Client: The chemical problem here is a mixed surface. Tyrosines and aliphatic side chains offer greasy contact, but arginines and lysines crowd around them, with a few acidic and polar groups between. A binder has to cover the greasy parts and still answer the charge. The target is Csm2, a CRISPR system Cms protein from Bacillota, and the binder is a 79-residue minibinder.
Target sequence: MVKLNELTYVTQAENVIKNLEKDRYGNIYLTTSKIRNLLGMISEIYNEAAHETGAELSIDLQSRIQYLKLRFVYEAGRKRAVKDFVEKAGILQYIDHIGKSRDGFLLFCKYMEALVAYHKYYGGRD
Starting binder, the first parent sequence: DDDYDDEGDAEFIAYMDALHRKLKALFLEKRDGLSDEELRERAEEILDKILEQIDDDDDRKILREIFEEIYDMLMKLFQ

Backbone model:
Amino acid sequence: MVKLNELTYVTQAENVIKNLEKDRYGNIYLTTSKIRNLLGMISEIYNEAAHETGAELSIDLQSRIQYLKLRFVYEAGRKRAVKDFVEKAGILQYIDHIGKSRDGFLLFCKYMEALVAYHKYYGGRD
Amino acid sequence: DDDYDDEGDAEFIAYMDALHRKLKALFLEKRDGLSDEELRERAEEILDKILEQIDDDDDRKILREIFEEIYDMLMKLFQ
Repeated sequence: MVKLNELTYVTQAENVIKNLEKDRYGNIYLTTSKIRNLLGMISEIYNEAAHETGAELSIDLQSRIQYLKLRFVYEAGRKRAVKDFVEKAGILQYIDHIGKSRDGFLLFCKYMEALVAYHKYYGGRD
Repeated sequence: DDDYDDEGDAEFIAYMDALHRKLKALFLEKRDGLSDEELRERAEEILDKILEQIDDDDDRKILREIFEEIYDMLMKLFQ
């Protein structure tokens, strides 16, 4: 799997959402409420990382990002729709690729926002 | 919902979050002052306290597995 790319991540997010599992009526199984909850898990970390200027994340932020990986795994184990999303979006692999990189984490957050935006565009229900 | 999604899920997630928060605080505050053996002992005390609040044997087993993942992750980060 390739690292997220500043020039292509939006198109990648669109393709992920277009390929999520759907019911027989064409509705995406993953709900708007659930995908927003998943995005919410990163928002505090994003705010702290965005206010830092260094190239490397603090050890505290690195811990919180790696813990996000465990939260995604747990949520995926509880809900098939979340597992489908996490796998197709490459969430666990992209988290691994962040490492210590502040810019890498910020890009991952932009990718998550794009995923939410396209989910709403392609038929997420309020 | 097509799956069962109840207060039990939210409660277990809260235990996971608390476990990570308390273990992270332990490593941030004490890593330089404890041997690996002492650090592990303190980490297990944190786990045991949280497990006292959990009755479900499956949830207890899952939380122990999560503990090991968090502990290994923190050991790598705080080498």
How far can the answers be trusted?

Consultant: Structures and outcomes alike are computed by a structure prediction model, and no experiment has checked them. In the starting model, helices 1 and 3 of the binder lie against the target, centred on its Y67, L70, R71 and Y74.

Client: The first step is the mutation D6E, at the start of binder helix 1. What does D6 touch?

Consultant: Nothing on the target steadily. The mutation is predicted to be harmless, with no real change, so the parent sequence stays. E6 finds no steady contact either, and it keeps the same negative charge.

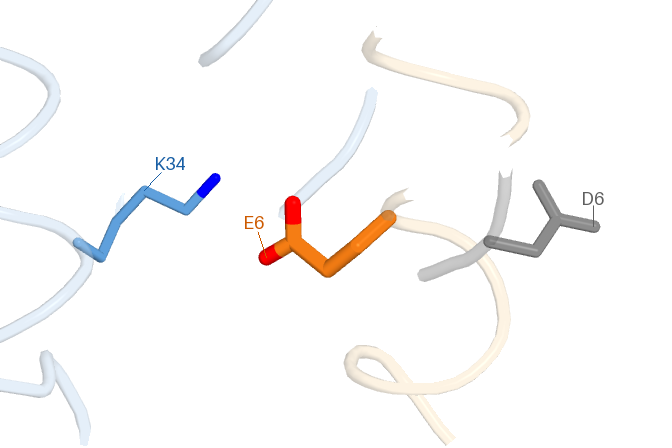
D6E on the binder, old side chain gray and new one orange, near target K34 in blue. Only one of the repeated predictions is pictured each time, with dashes for its possible hydrogen bonds; the text counts only contacts that most of the models share.

Client: The next step is D3K, in the loop before helix 1. It reverses a charge.

Consultant: D3 only grazes target K79. Predicted affinity is about level after the change, and the parent sequence is kept. K3 lightly meets target R78 instead, while binder D9 now packs against R78. With such slight contact at position 3, its charge probably counts for little.

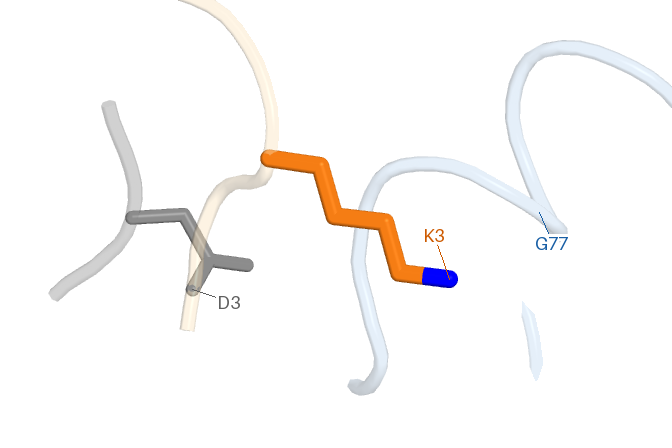
D3K, with the old binder laid onto the new pose, near target G77.

Client: Now M73T, on helix 3. A long, greasy side chain becomes a short one with a hydroxyl.

Consultant: M73 rests against target Q66. The mutation makes no clear difference to predicted binding, and the parent sequence is not replaced. T73 still packs on Q66, a polar neighbour that can plausibly accept either side chain.

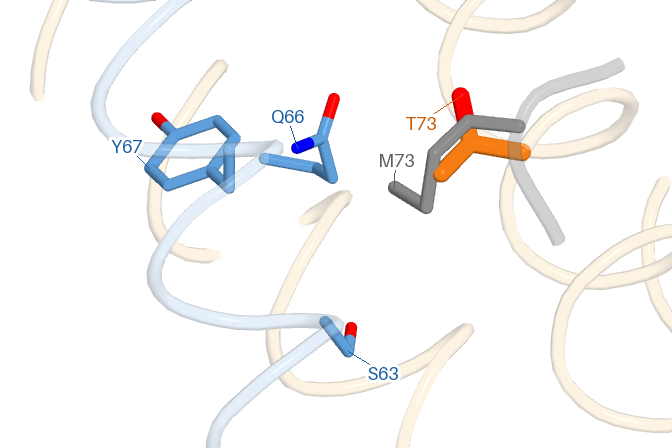
M73T beside target S63, Q66 and Y67.

Client: The step after that is L28K, towards the end of helix 1. Target D60 is close by, so a positive charge has a possible partner.

Consultant: L28 has only light contact with target I59 and D60. The outcome is a large predicted loss, and the parent sequence stands. K28 keeps a faint touch on D60 and loses I59. A charged group may suit this partly greasy spot badly, but such small contacts don't explain so large a drop.

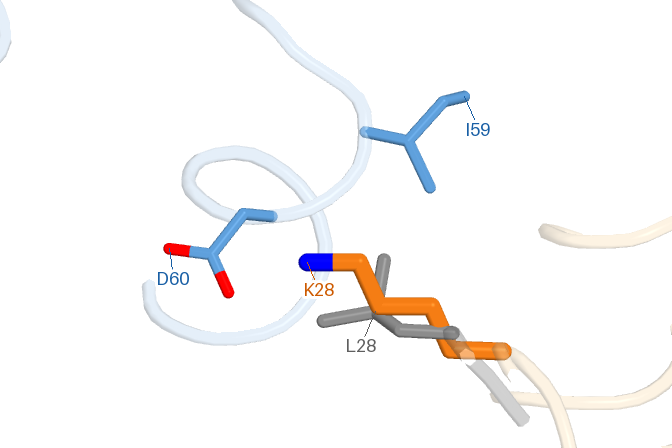
L28K beside target I59 and D60.

Client: Next is F78L, near the end of helix 3: still greasy, but without the ring.

Consultant: F78 packs on target I59. The leucine version is a poorer predicted binder, so F78 remains in the parent sequence. L78 just grazes I59, and the likely reason is lost greasy contact.

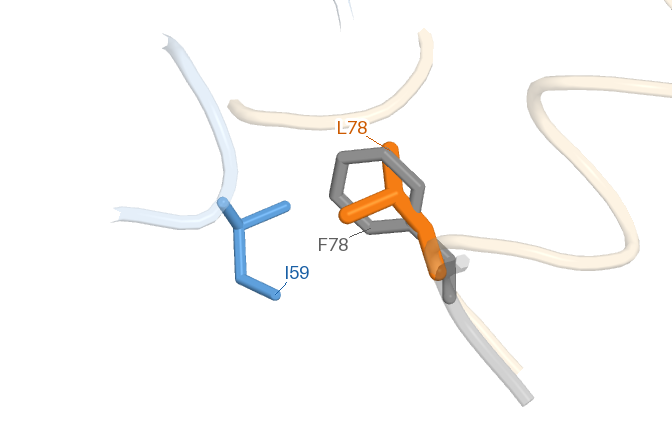
F78L beside target I59.

Client: This step combines D17S and L28E on helix 1 with L77E on helix 3.

Consultant: D17 is busy: its side chain forms a salt bridge with target R71 and a hydrogen bond with target Y67, its backbone also bonds to Y67, and it packs there. L28 lightly touches target I59 and D60, while L77 packs on I59, Q62 and S63. Together the three mutations are predicted to weaken binding severely, and the parent sequence is unchanged. The model gives no trustworthy placement for the new side chains, so no new contacts can be read. Losing D17's charge and adding acids at two greasy positions could all contribute; the shares can't be separated.

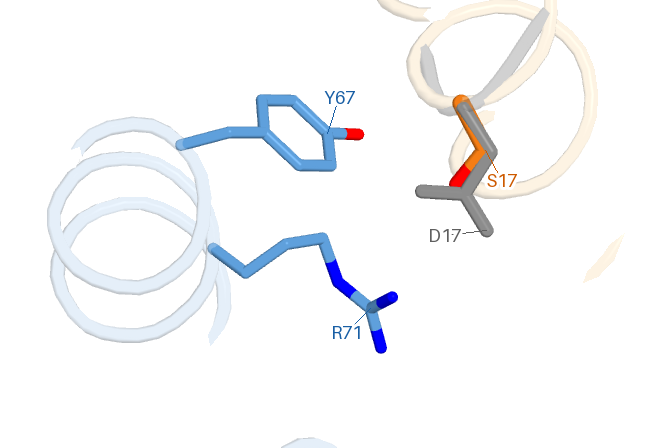
D17S, with the variant laid onto the earlier design's pose, near target Y67 and R71.

Client: Another triple: K24R on helix 1, with E69Y and L77R on helix 3.

Consultant: K24 pairs with target D60, packs on D60 and S63, and sits near the like charge of target R64. E69 packs on target L70, and L77 on I59, Q62 and S63. The combination gives a plain predicted loss and is not carried forward. R24 keeps the D60 salt bridge and Y69 still covers L70, but R77 no longer reaches I59. Binder I13 also loses its packing on R71, and H20 its hydrogen bond to S63. A charge in place of greasy L77 is a plausible cause, though not an isolated one.

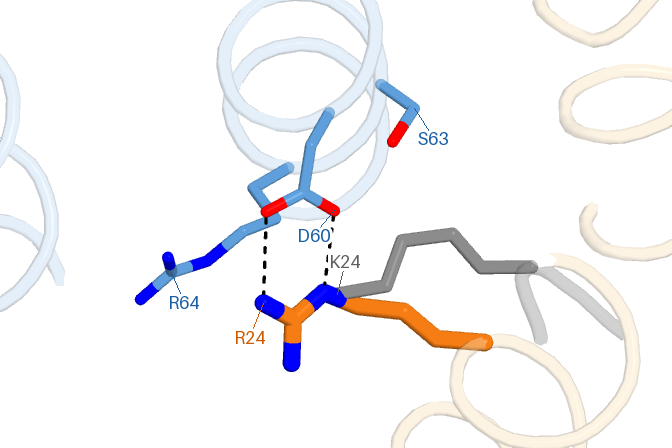
K24R beside target D60, S63 and R64.

Client: Back to a single mutation, F78A, which cuts the side chain at 78 down to a methyl group.

Consultant: In the parent sequence, F78 still packs on target I59. Predicted affinity is lower with alanine, and the phenylalanine stays. A78 has no steady target contact. As with leucine, the shortfall fits a loss of greasy surface against I59.

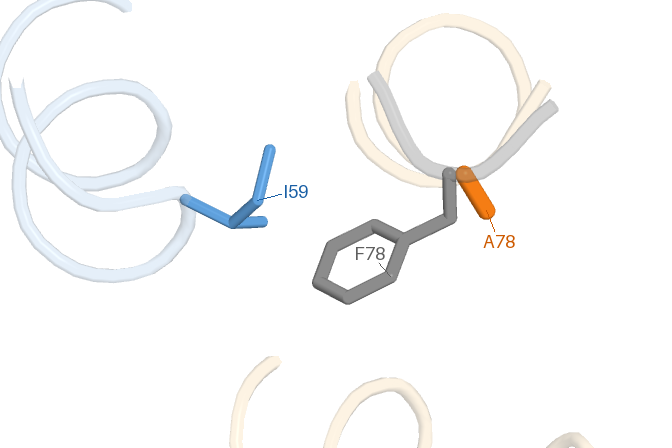
F78A beside target I59.

Client: Here is K24R again, now with D5S in the first loop and E69I on helix 3.

Consultant: K24 has its salt bridge to target D60 and packing on D60 and S63, E69 lies on target L70, and D5 touches nothing steadily. This set is predicted to be harmless, roughly matching the parent sequence, which is retained. R24 keeps the D60 salt bridge and packs on S63 and R64; I69 still packs on L70. Arginine's positive charge can do lysine's job opposite D60, at least in this company.

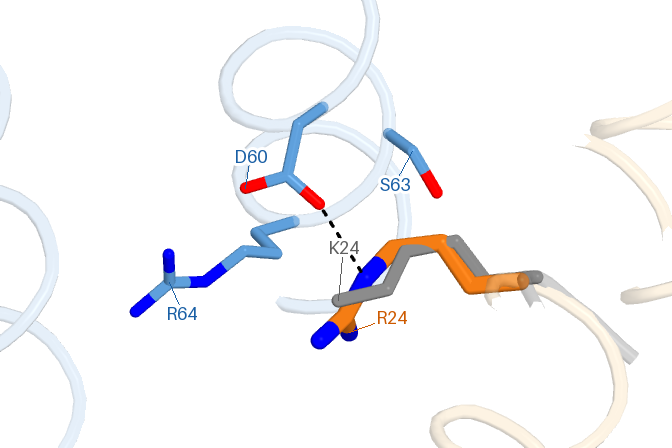
K24R, from the set with D5S and E69I, beside target D60, S63 and R64.

Client: What about D3E, K24M and F78Y together? They touch the loop, helix 1 and helix 3.

Consultant: D3 barely meets target K79, K24 bridges to target D60, and F78 packs on target I59. The trio is predicted to be harmful, a clear step down, and the parent sequence holds. M24 packs on D60, S63 and R64 but gives up the salt bridge. Y78 still covers I59, E3 has no steady contact, and binder M16 gains packing on R71. The lost charge pairing at 24 may matter, as may the added hydroxyl at 78; this step can't tell them apart.

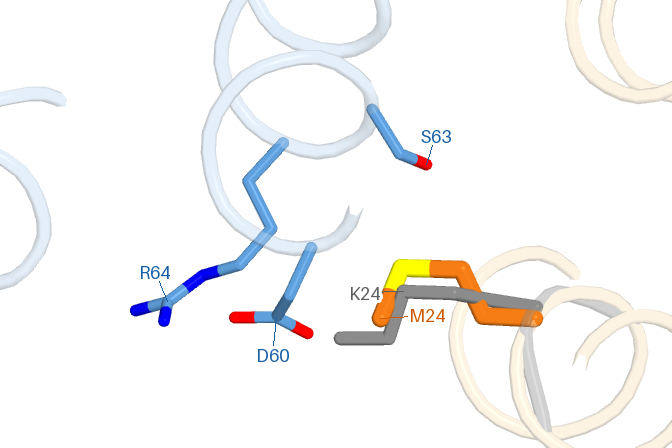
K24M beside target D60, S63 and R64.

Client: Next, D5L, a loop acid turned greasy.

Consultant: D5 has no steady target contact. Predicted binding hardly moves, and the parent sequence carries on. L5 only brushes target K34, so the new greasy side chain has little to cover.

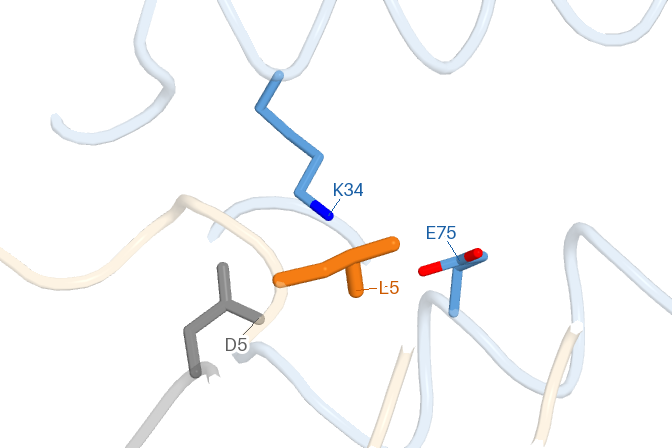
D5L, with the old binder laid onto the new pose, near target K34 and E75.

Client: Now H20Y, in the middle of helix 1, facing the target.

Consultant: H20 hydrogen-bonds to target S63 and packs on R64 and Y67. Tyrosine comes out about even in predicted affinity, so histidine stays in the parent sequence. Y20 keeps the S63 bond, adds one to the backbone of R64, and packs on S63, R64 and Y67. Meanwhile binder K24 loses packing on S63 and I70 loses packing on L70, which may offset the additions.

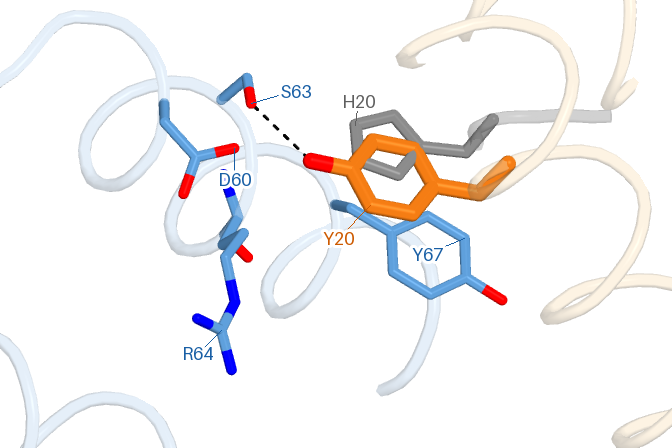
H20Y beside target D60, S63, R64 and Y67.

Client: This step changes three helix 1 positions: D9W, F12L and D17Q.

Consultant: D9 forms a salt bridge with target R78, F12 packs on target Y74, and D17 holds R71 and Y67. The result is a far poorer predicted binder, and none of the three is kept. W9 packs on Y74, E75 and R78 and hydrogen-bonds to E75, yet L12 has no steady contact. Q17 keeps its backbone bond and packing at Y67 but not the R71 salt bridge. Losing two acids that face arginines is a likely part of the cost, unproven for either one.

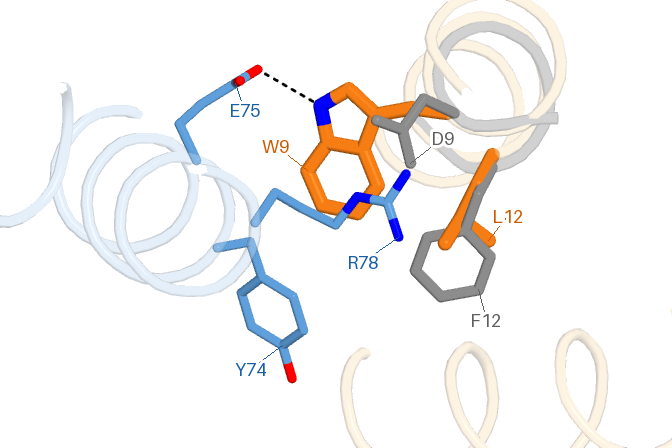
D9W and F12L beside target Y74, E75 and R78.

Client: Position 20 again, this time H20F.

Consultant: H20 has its hydrogen bond to target S63 and its packing on R64 and Y67. Phenylalanine is predicted to strengthen binding, a plain gain, and F20 enters the parent sequence. The S63 hydrogen bond goes, but F20 packs on S63, R64 and Y67. Binder L77 gains Q66, while D17 and K24 each lose some packing. A nonpolar ring probably suits this spot because it leaves no polar group to satisfy.

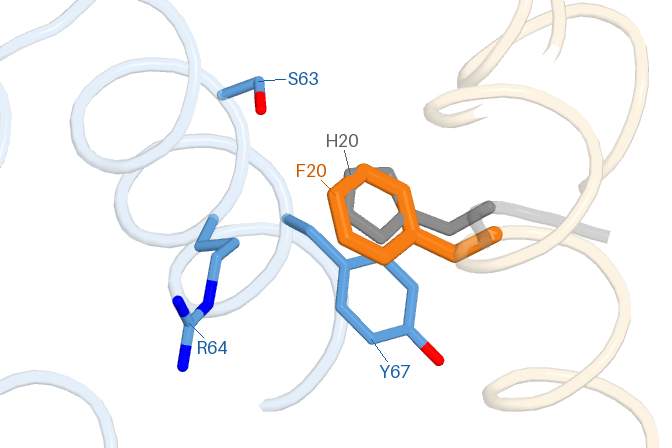
H20F beside target S63, R64 and Y67.

Client: With F20 in place, the next step is D2H and Y4R in the first loop plus I62E on helix 3.

Consultant: None of the three old residues has a steady target contact. Together they bring a further predicted gain, and all three join the parent sequence. R4 hydrogen-bonds to target Y74 despite sitting near the like charge of R78. H2 lightly touches R78, and E62 lightly touches Y74. The new bond to Y74 may help, but the credit can't be divided.

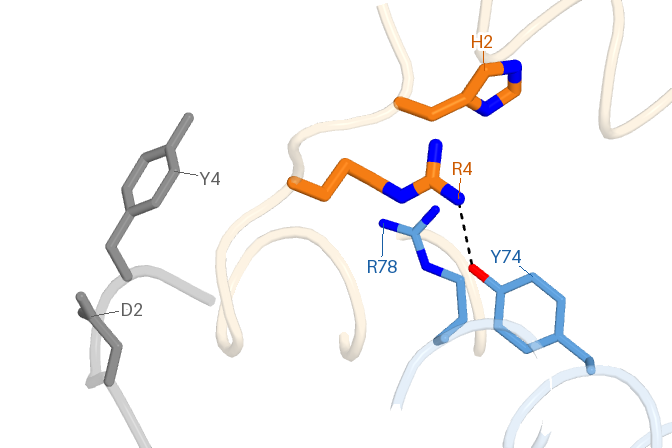
Y4R and D2H, with the old binder laid onto the new pose, near target Y74 and R78.

Client: On that new parent sequence, M16F puts a ring in the middle of helix 1.

Consultant: M16 packs on target Y74, and its backbone hydrogen-bonds to Y67. Phenylalanine is predicted to weaken binding, so M16 stays. F16 packs on more of the target, namely Y67, R71 and Y74, but the backbone bond disappears. Binder I70 loses Y67 and L70, and D6 loses a salt bridge with K79. The bulkier ring probably disturbs its neighbours more than its own contacts repay.

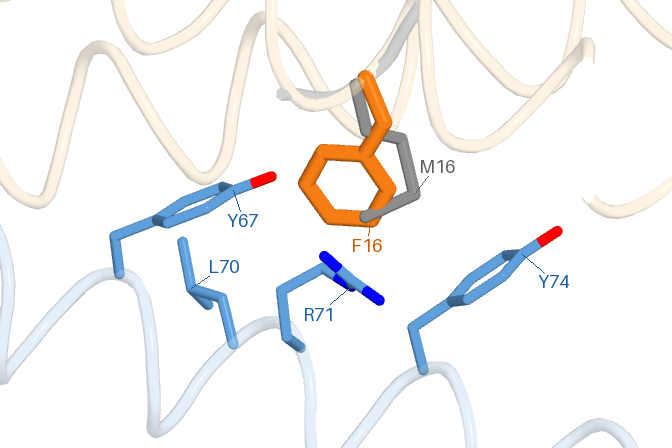
M16F beside target Y67, L70, R71 and Y74.

Client: And D6N? In this parent sequence, D6 does have a partner.

Consultant: Yes, a salt bridge with target K79. Even so, the predicted change is negligible, and D6 is retained. N6 only grazes K79. Losing the charge pair costs nothing visible, so this salt bridge probably contributes little.

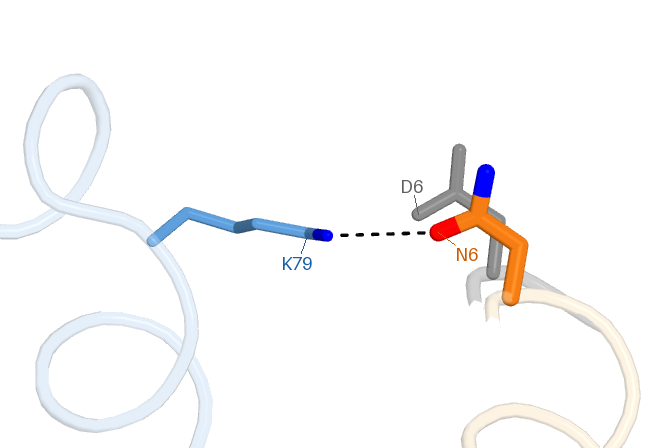
D6N beside target K79.

Client: Which sequence leads overall?

Consultant: The parent sequence carrying D2H, Y4R, H20F and I62E. It is a far better predicted binder than the starting design, and its modelled interface is confident.
Best design: DHDRDDEGDAEFIAYMDALFRKLKALFLEKRDGLSDEELRERAEEILDKILEQIDDDDDRKELREIFEEIYDMLMKLFQ

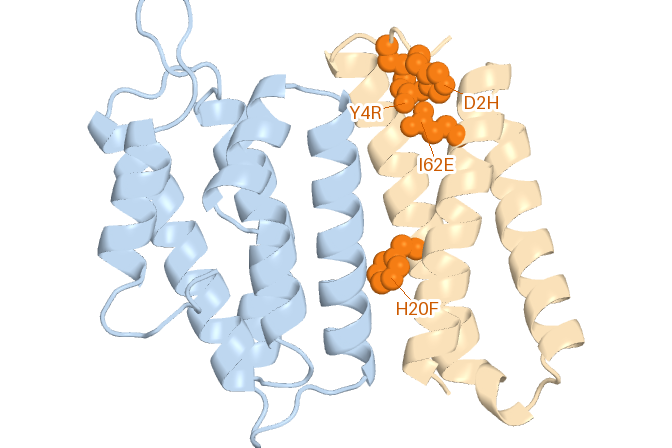
The whole complex, target pale blue and binder pale orange, with the side chains that differ from the start as orange spheres.

Client: So what does this target want from a binder?

Consultant: The predictions favor a greasy strip with charges placed around it. At position 20, facing target S63, R64 and Y67, they favor phenylalanine; tyrosine does no better than histidine, despite its extra hydrogen bond. Position 78 wants a large greasy ring against I59, since leucine and alanine both lose. Keep methionine at 16, where a bulkier ring costs more than it brings.

Keep leucine at 28: lysine alone is very costly there, even near D60. Leucine also looks sensible at 77, although charges there were tried only alongside other mutations.

For charge, acids at 17 and 9 suit R71 and R78, and a positive residue at 24 suits D60. The evidence is shared among combined mutations, so hold those three more loosely. The same caution applies to the helpful set H2, R4 and E62, best kept together until each is tested alone.

Positions 3, 5, 6 and 73 tolerate the single mutations tried, so they are freer places to vary. Above all, avoid charges in the greasy strip, and don't assume that more contacts or one more salt bridge will mean stronger predicted binding.